# Exploring a minibinder for an Afifella outer membrane lipoprotein

The target is an outer membrane lipoprotein from Afifella, or possibly one domain of it.

Target sequence: MHTRYITAAVLLSAAFLAGCQTGIGGREISSPVEGRWMSSDRVFVSTFSNGAMTTEDAKTGAQLATGSYNMAGPQTVEISWYSIATKQQRAATCTLAGSSSMTCRQPGASFTLHRV

Starting minibinder: SESESESEEEMRRIIEEIRRNLREALRRRGLGNISEEEEEELLERELRAHFYFPDPDLKEMYKKYLEKLKKQ

Backbone model:
């Protein structure tokens, strides 16, 4: 029952990054939406990085949309995207709930994202 | 002109674009050898992904497309 060095190696990478953050100095995310976010129904993942947004199917990795985002307030994000399949431009406004959840609304629809 | 035929053709083109993107993603993940039945199940799921985020209007278009197919 000794997988101790495998466990230590895996925990080392996770624990060092999560616990200390000394190896990644001064990483104030330029926006509270930076990172990866999964829809609450686990269908898609959106990645927000440096003003750009991409969205892919959570299971297959197929690209669904590309776009951009900007903060409209301290907890309000406006996103816009181009659908790969329909070639339509669309937009939504998202409201953050804490650091790990946001609800996005557009005409006729809404969705919720959770940080992963 | 037949607007219903044009919307059916447009939906077919959208479905085929989604299918092409799905197949490419599957190949990149080493899953290009799945069965046709498995691919159709993933395509149905991929279409539903489009209903909520990138293309909320697509749900109604697809419903009408399926109704037209059943009449044929």
């Amino acid at each position: 029952m000794h997988t101790r060095y495998i466990t230590a190696a895996v925990l080392l990478s996770a624990a060092f990054l999560a616990g200390c953050q000394t190896g990644i100095g001064g990483r104030e995310i330029s926006s509270p939406v930076e990172g990866r976010w999964m829809s609450s129904d686990r269908v898609f993942v959106s990645t927000f990085s440096n003003g750009a947004m991409t969205t892919e199917d959570a299971k297959t990795g197929a690209q669904l949309a590309t776009g951009s985002y900007n903060m409209a307030g301290p907890q309000t994000v406006e996103i816009s995207w181009y659908s790969i399949a329909t070639k339509q431009q669309r937009a939504a406004t998202c409201t953050l709930a804490g650091s790990s959840s946001m609800t996005c609304r557009q005409p006729g629809a809404s969705f919720t994202l959770h940080r992963v | 002109s037949e607007s219903e035929s044009e919307s059916e053709e447009e939906m077919r083109r959208i479905i085929e674009e989604i299918r092409r993107n799905l197949r490419e993603a599957l190949r990149r993940r080493g899953l290009g050898n799945i069965s046709e039945e498995e691919e159709e199940e993933l395509l149905e799921r991929e279409l539903r992904a489009h209903f909520y985020f990138p293309d909320p209007d697509l749900k109604e278009m697809y419903k009408k497309y399926l109704e037209k197919l059943k009449k044929q």

All structures and binding outcomes here are computed predictions, not laboratory measurements.

## Design 1: A25N+R45K+E46D

Q: Is the predicted effect of A25N+R45K+E46D on affinity enhancing, neutral or detrimental?

A: Strongly detrimental, so the starting design remains the incumbent, the best so far. Originally, binder A25 in helix 1 rests against target A62. In helix 2, binder R45 lies against target K59, while E46 hydrogen-bonds to target T60 beside the like-charged target D57. The variant has no reliable placement on the target, and no single replacement can be blamed.

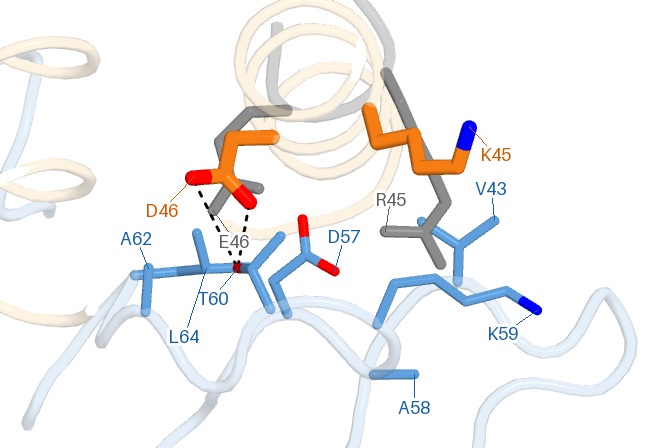
E46D and R45K near target D57, K59 and T60, with old side chains gray, new ones orange and target residues blue. Throughout, dashed lines are the polar contacts of just the one model drawn; the text follows the consensus of the predictions, so the two can differ.

## Design 2: F53R

Q: Does F53R make the modelled binder–target association less stable?

A: Yes, it is predicted to become less stable, and the incumbent stays. From a binder loop, F53 nestles among target F44, M53, T55, I79, W81 and F111, with a backbone hydrogen bond to W81. Arginine keeps only F44 and F111, and binder L42 and P56 also lose contacts. This largely hydrophobic patch probably suits a nonpolar ring better than a charged chain.

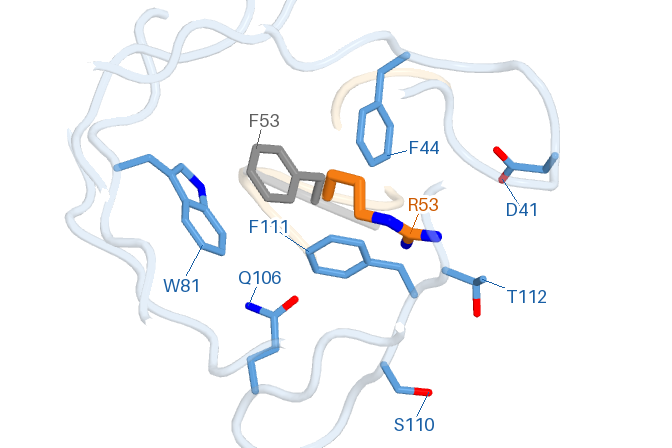
F53R with target F44, W81 and F111.

## Design 3: R29Y

Q: Which predicted bin does R29Y belong in: stronger binder, weaker binder or no change?

A: A far weaker predicted binder, so it is dropped. Binder R29, in helix 1, leans on target T60 and hydrogen-bonds to the target backbone at K59 and T60. With tyrosine, no convincing complex emerges. A rigid ring with one hydroxyl probably cannot mimic arginine's flexible reach and several hydrogen-bond donors.

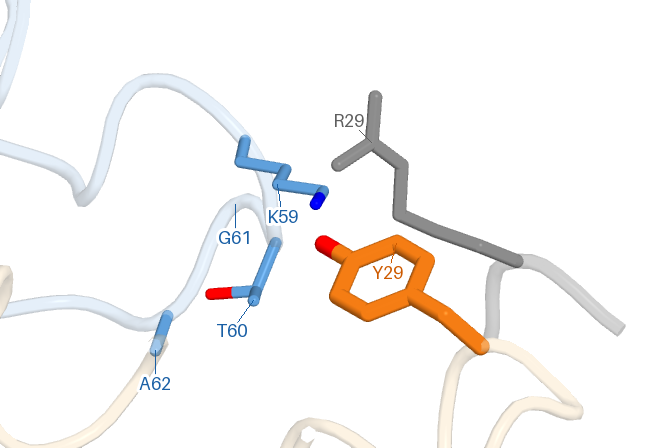
R29Y beside target K59, T60 and G61.

## Design 4: N21A

Q: Would N21A be a gain or a loss for predicted binding?

A: A gain, and it becomes the incumbent. In binder helix 1, asparagine only grazes target A62 and I84; alanine similarly skims A62 and Q63. Elsewhere, binder E17 gains a salt bridge to target K87, while binder P56 leaves target Q106. Trimming a polar group that has no target hydrogen bond may help the helix settle, though the local contacts reveal little.

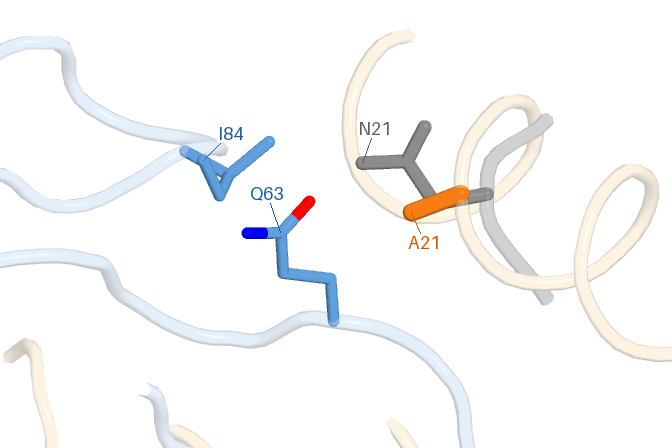
N21A near target Q63 and I84.

## Design 5: P54F

Q: What's the computed binding verdict on P54F?

A: Unfavorable: weaker predicted binding, so proline stays. In the binder loop, P54 touches target L64, A65, W81 and S83. Phenylalanine trades A65 and S83 for F44 and T55, keeping the backbone hydrogen bond to target R90. Binder R45 and P56 gain contacts, but binder F53 loses target T55 and W81, suggesting that the neighboring rings compete for one patch.

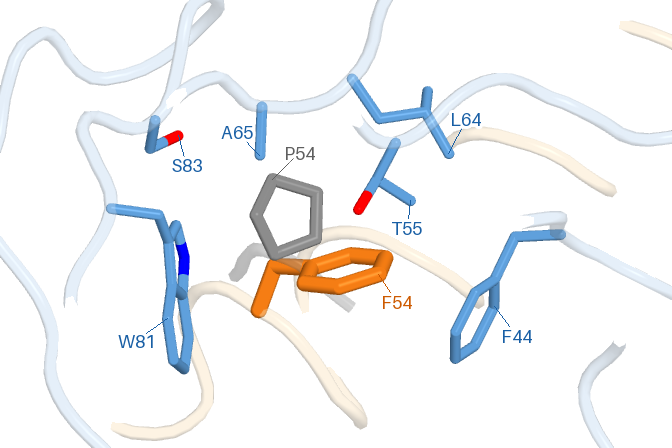
P54F among target F44, T55, L64 and W81.

## Design 6: R29P

Q: How would you classify R29P for predicted affinity: enhancing, neutral or detrimental?

A: Severely detrimental, and the incumbent holds. Binder R29's hydrogen bonds to the backbone of target K59 and T60 give way to an uncertain placement. Proline cannot donate such bonds and may also distort helix 1. Alongside R29Y, this points to arginine's own interactions as important.

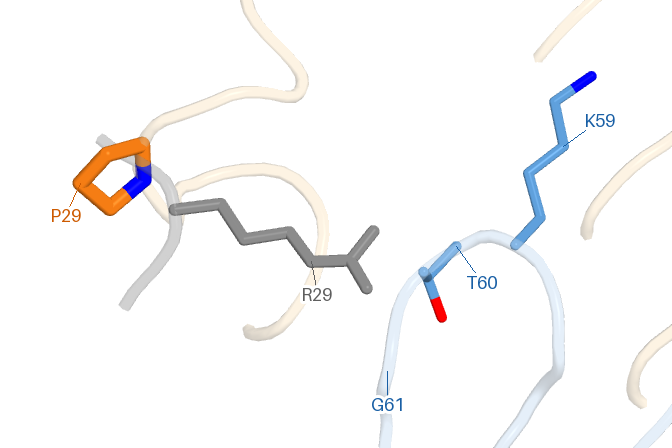
R29P with target K59, T60 and G61.

## Design 7: R45Y+F53L+D55T

Q: Is R45Y+F53L+D55T expected to make the association less stable?

A: Yes, far less stable in the prediction, and none is kept. In the incumbent, R45 meets target K59, F53 covers the hydrophobic patch, and loop residue D55 hydrogen-bonds to target S83 and T86 while pairing with target R90. The variant cannot be placed dependably. Losing the loop's ring or negative charge could matter, but the effects cannot be separated.

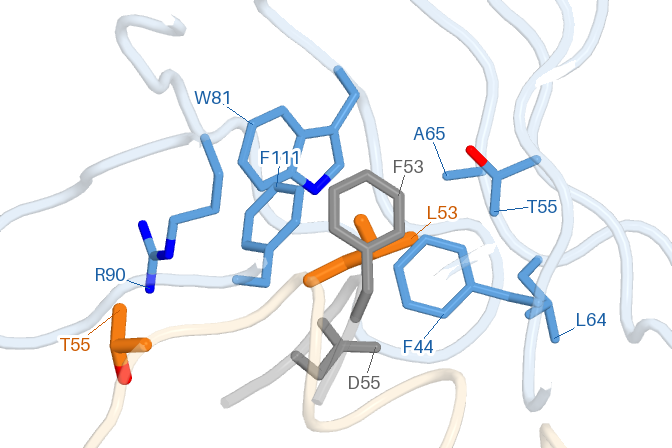
F53L and D55T with target F44, W81, R90 and F111.

## Design 8: E17N

Q: Where does the prediction sort E17N: stronger binder, weaker binder or no change?

A: A stronger predicted binder, so E17N joins N21A in the incumbent. Binder E17, in helix 1, touches target A85 and forms a salt bridge with target K87. Asparagine stays against A85 and exchanges the bridge for a hydrogen bond to its backbone. A short amide fixed to the backbone may hold this target loop better than a flexible charge pair.

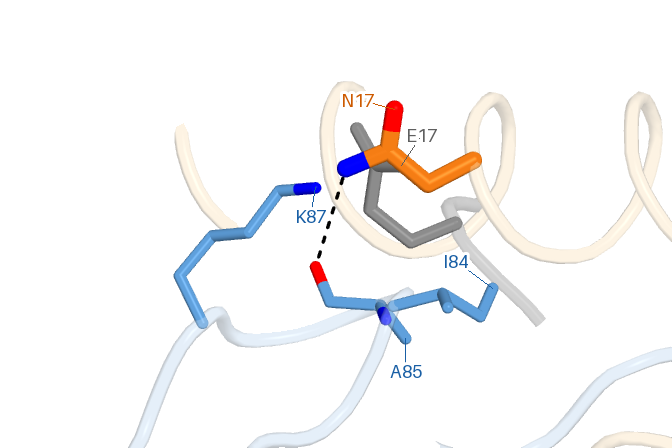
E17N beside target I84, A85 and K87.

## Design 9: L22A

Q: Is L22A a gain or a loss for modelled binding?

A: A large loss, so leucine stays. Binder L22 extends from helix 1 to target T60, and with alanine the binder has no well-defined position. A lone methyl group probably leaves a gap where leucine supports the target loop.

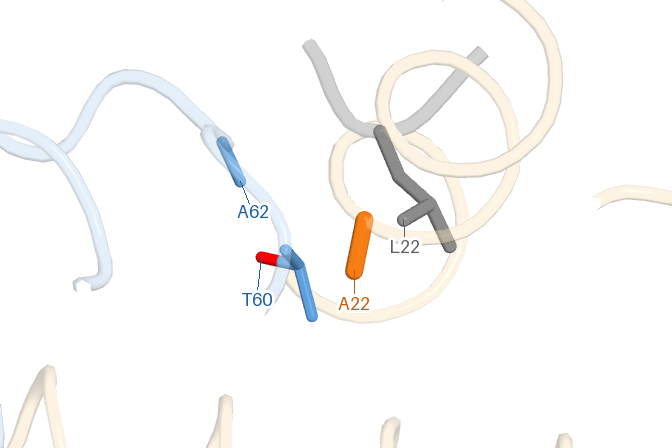
L22A near target T60 and A62.

## Design 10: A25Q

Q: What's the predicted binding verdict on A25Q?

A: Unfavorable: much weaker expected binding, and the incumbent stands. Binder A25 sits against target G61 and A62, where helix 1 passes the target loop. Glutamine yields no trustworthy arrangement, plausibly because there is little room for a longer side chain.

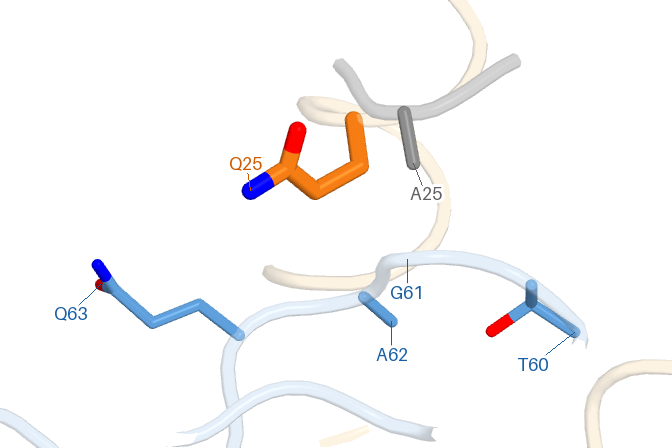
A25Q with target T60, G61, A62 and Q63.

## Design 11: L22M

Q: Is L22M enhancing, neutral or detrimental for computed affinity?

A: Detrimental, though less so than L22A, and it is not kept. Binder L22 presses against target T60, whereas methionine only brushes T60 and A62. Hydrophobic bulk seems to help at this helix 1 position, with leucine's branched shape fitting better than a flexible, unbranched chain.

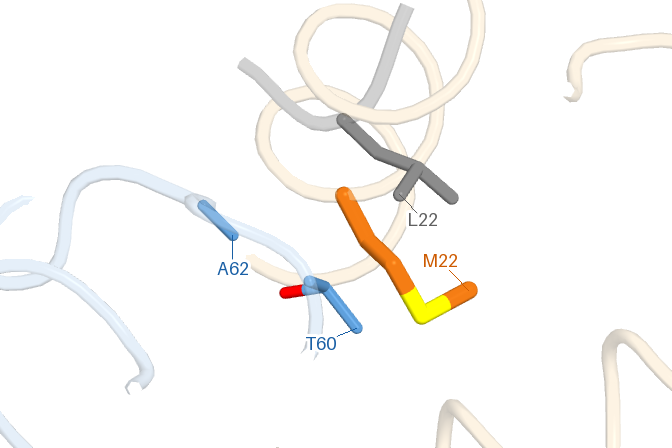
L22M beside target T60 and A62.

## Design 12: I18S

Q: Does I18S destabilize the predicted association?

A: Yes, greatly, so the incumbent is unchanged. Binder I18, in helix 1, rests on target A85; with serine, the docking is uncertain. A small polar side chain probably cannot supply the nonpolar cover that isoleucine gives the target's methyl group.

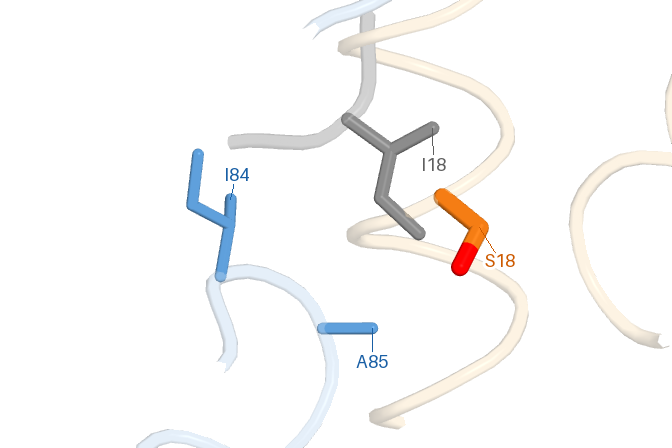
I18S near target I84 and A85.

## Design 13: A25K

Q: Which prediction fits A25K: stronger binder, weaker binder or no change?

A: A much weaker predicted binder, so alanine remains. Binder A25's fit against target G61 and A62 is replaced by an unresolved complex. Charged lysine and neutral glutamine fare alike, suggesting that size is the trouble. Design 1, which includes A25N, is consistent with that reading.

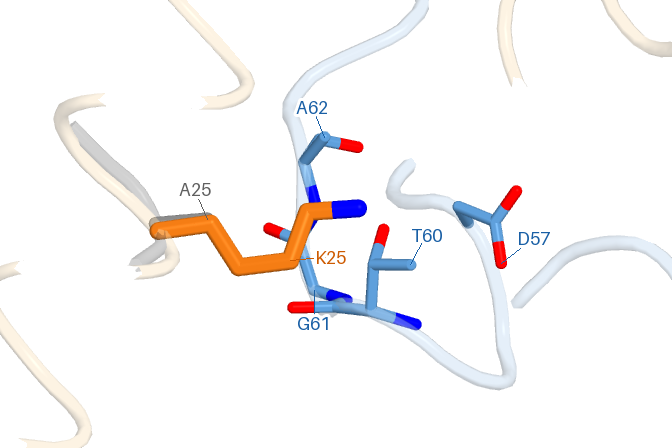
A25K overlaid on the earlier design's pose, with target D57, T60, G61 and A62.

## Design 14: L58W

Q: Would L58W bring a gain or a loss in expected binding?

A: A large loss, and it is discarded. In binder helix 3, both leucine and tryptophan merely graze target T86. Elsewhere, binder P54 loses its contact with target L64 and its backbone hydrogen bond to target R90, while binder R45's charge no longer sits near target K59. The bulky ring may disturb the binder loop indirectly, but the contacts hardly explain so steep a drop.

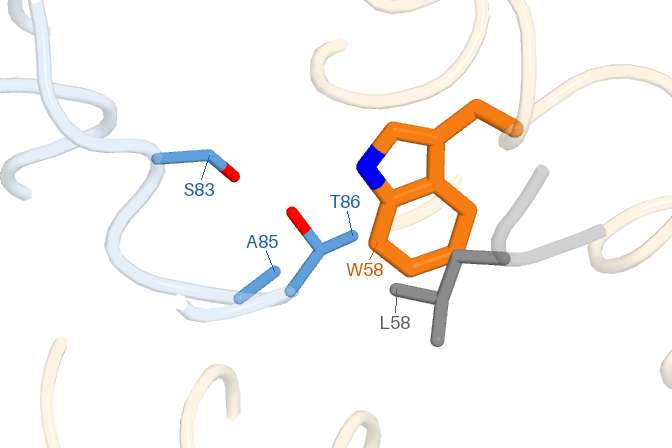
L58W with target S83, A85 and T86.

## Design 15: E46V+P54G+D55E

Q: What's the modelled binding verdict on E46V+P54G+D55E?

A: Favorable: stronger predicted binding, and all three enter the incumbent. In binder helix 2, valine keeps glutamate's contacts with target D57 and A62. It gives up the hydrogen bond to target T60 but removes a negative charge beside target D57.

In the binder loop, glycine sheds proline's contacts with target L64, A65 and S83 and its backbone hydrogen bond to R90, only skimming target W81, R90 and Q106. Binder E55 retains aspartate's hydrogen bonds to target S83 and T86 and gains a salt bridge to target R90, as binder D57 loses its own.

Elsewhere, binder N17 and L42 gain contact with target K87 and T60, respectively. Like charges separate at binder R45 and target K59, but approach at binder R20 and target K87. Less repulsion at position 46 and longer reach at 55 may help, though no replacement can be credited alone.

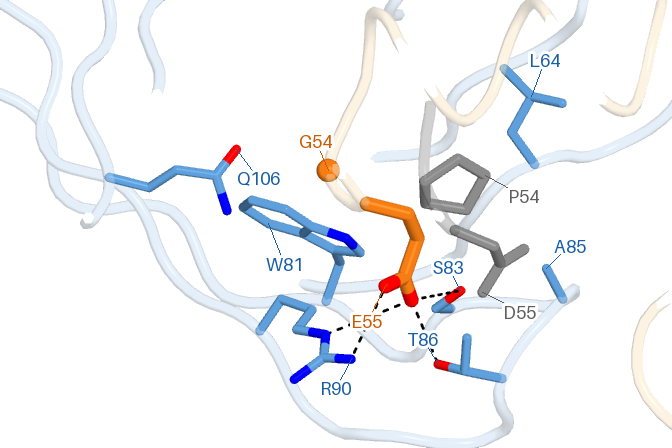
D55E and P54G with target W81, S83, T86 and R90.

## Design 16: F53H

Q: Does F53H count as enhancing, neutral or detrimental for predicted affinity?

A: Highly detrimental, so phenylalanine stays. The incumbent's F53 lies among target F44, T55, L64, A65, W81 and F111. Histidine instead meets target D41 and V43, hydrogen-bonding to D41, and the whole binder shifts. As with arginine, a more polar side chain seems poorly suited to the hydrophobic patch, even when it is aromatic.

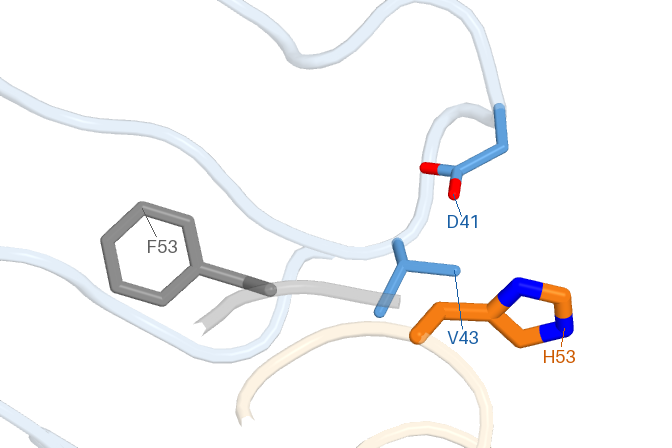
F53H near target D41 and V43, with the old binder overlaid on the new pose.

## Design 17: D57E

Q: Does binder D57E make the computed association less stable?

A: No, predicted stability is about the same, and the incumbent stays. Binder D57, in helix 3, has no lasting target contact, while the longer glutamate forms a salt bridge with target R90. Binder E55 and L58 add packing, but N17 leaves target K87. The new bridge may add little because E55 already pairs with R90.

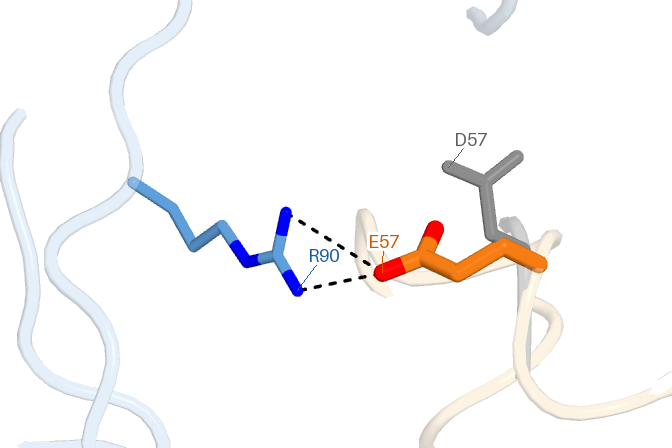
Binder D57E beside target R90.

## Design 18: S7E+R12K+D57E

Q: In which predicted bin does S7E+R12K+D57E land: stronger binder, weaker binder or no change?

A: No real change is predicted, so none is carried forward. Binder positions 7 and 12, in helix 1, make no consistent target contact before or after. Binder E57 again pairs with target R90, with the same surrounding changes as D57E alone, suggesting that the other two replacements together contribute little.

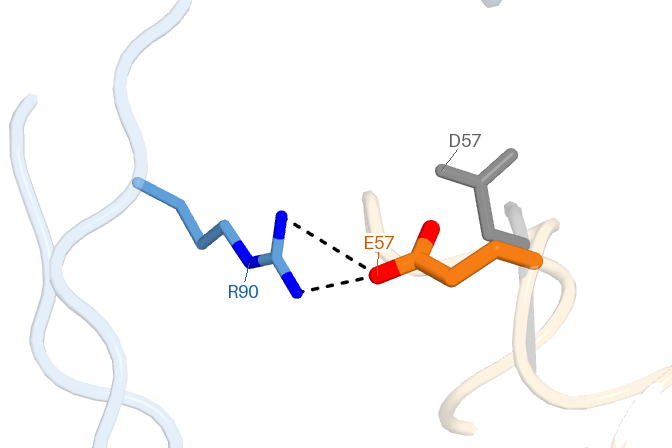
Binder D57E with target R90.

## What this target wants from a binder

The best overall is design 15, which carries E17N+N21A+E46V+P54G+D55E. It has a confidently modelled interface and is predicted to bind far better than the start.

Final sequence: SESESESEEEMRRIIENIRRALREALRRRGLGNISEEEEEELLERVLRAHFYFGEPDLKEMYKKYLEKLKKQ

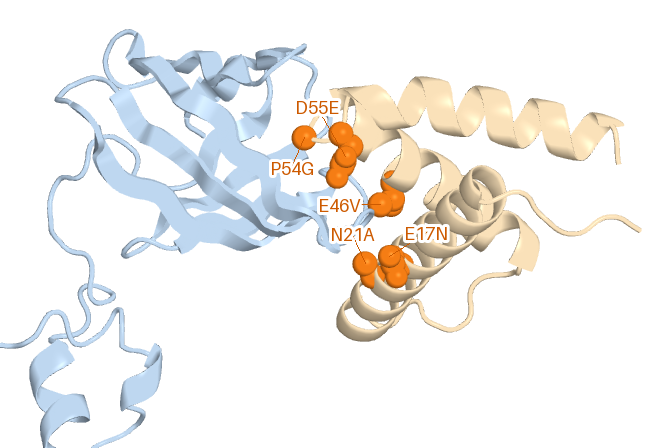
The whole final complex, with the target pale blue, the binder pale orange and side chains that differ from the start as orange spheres.

In the binder loop, the predictions favor phenylalanine at 53, against the hydrophobic patch around target F44, W81 and F111. The best design also has an acidic residue at 55, linking target S83, T86 and R90. Its E55, flexible G54 and uncharged V46 beside target D57 are supported only as a set.

Along helix 1, the predictions favor a close fit to two target loops. Target K59 to A62 is best met by branched leucine at binder 22, small alanine at 25 and arginine at 29 for backbone hydrogen bonds. Target A85 is best met by nonpolar isoleucine at binder 18 and a backbone-binding asparagine at 17. Between them, alanine is preferred to asparagine at binder 21.

The predictions argue against polar replacements at binder 18 and 53, smaller or unbranched side chains at 22, extra length at 25, loss of arginine at 29, and large aromatic rings at 54 or 58. An extra salt bridge to target R90 brings no clear predicted benefit, so fit and well-placed hydrogen bonds appear to matter more than additional charge pairs.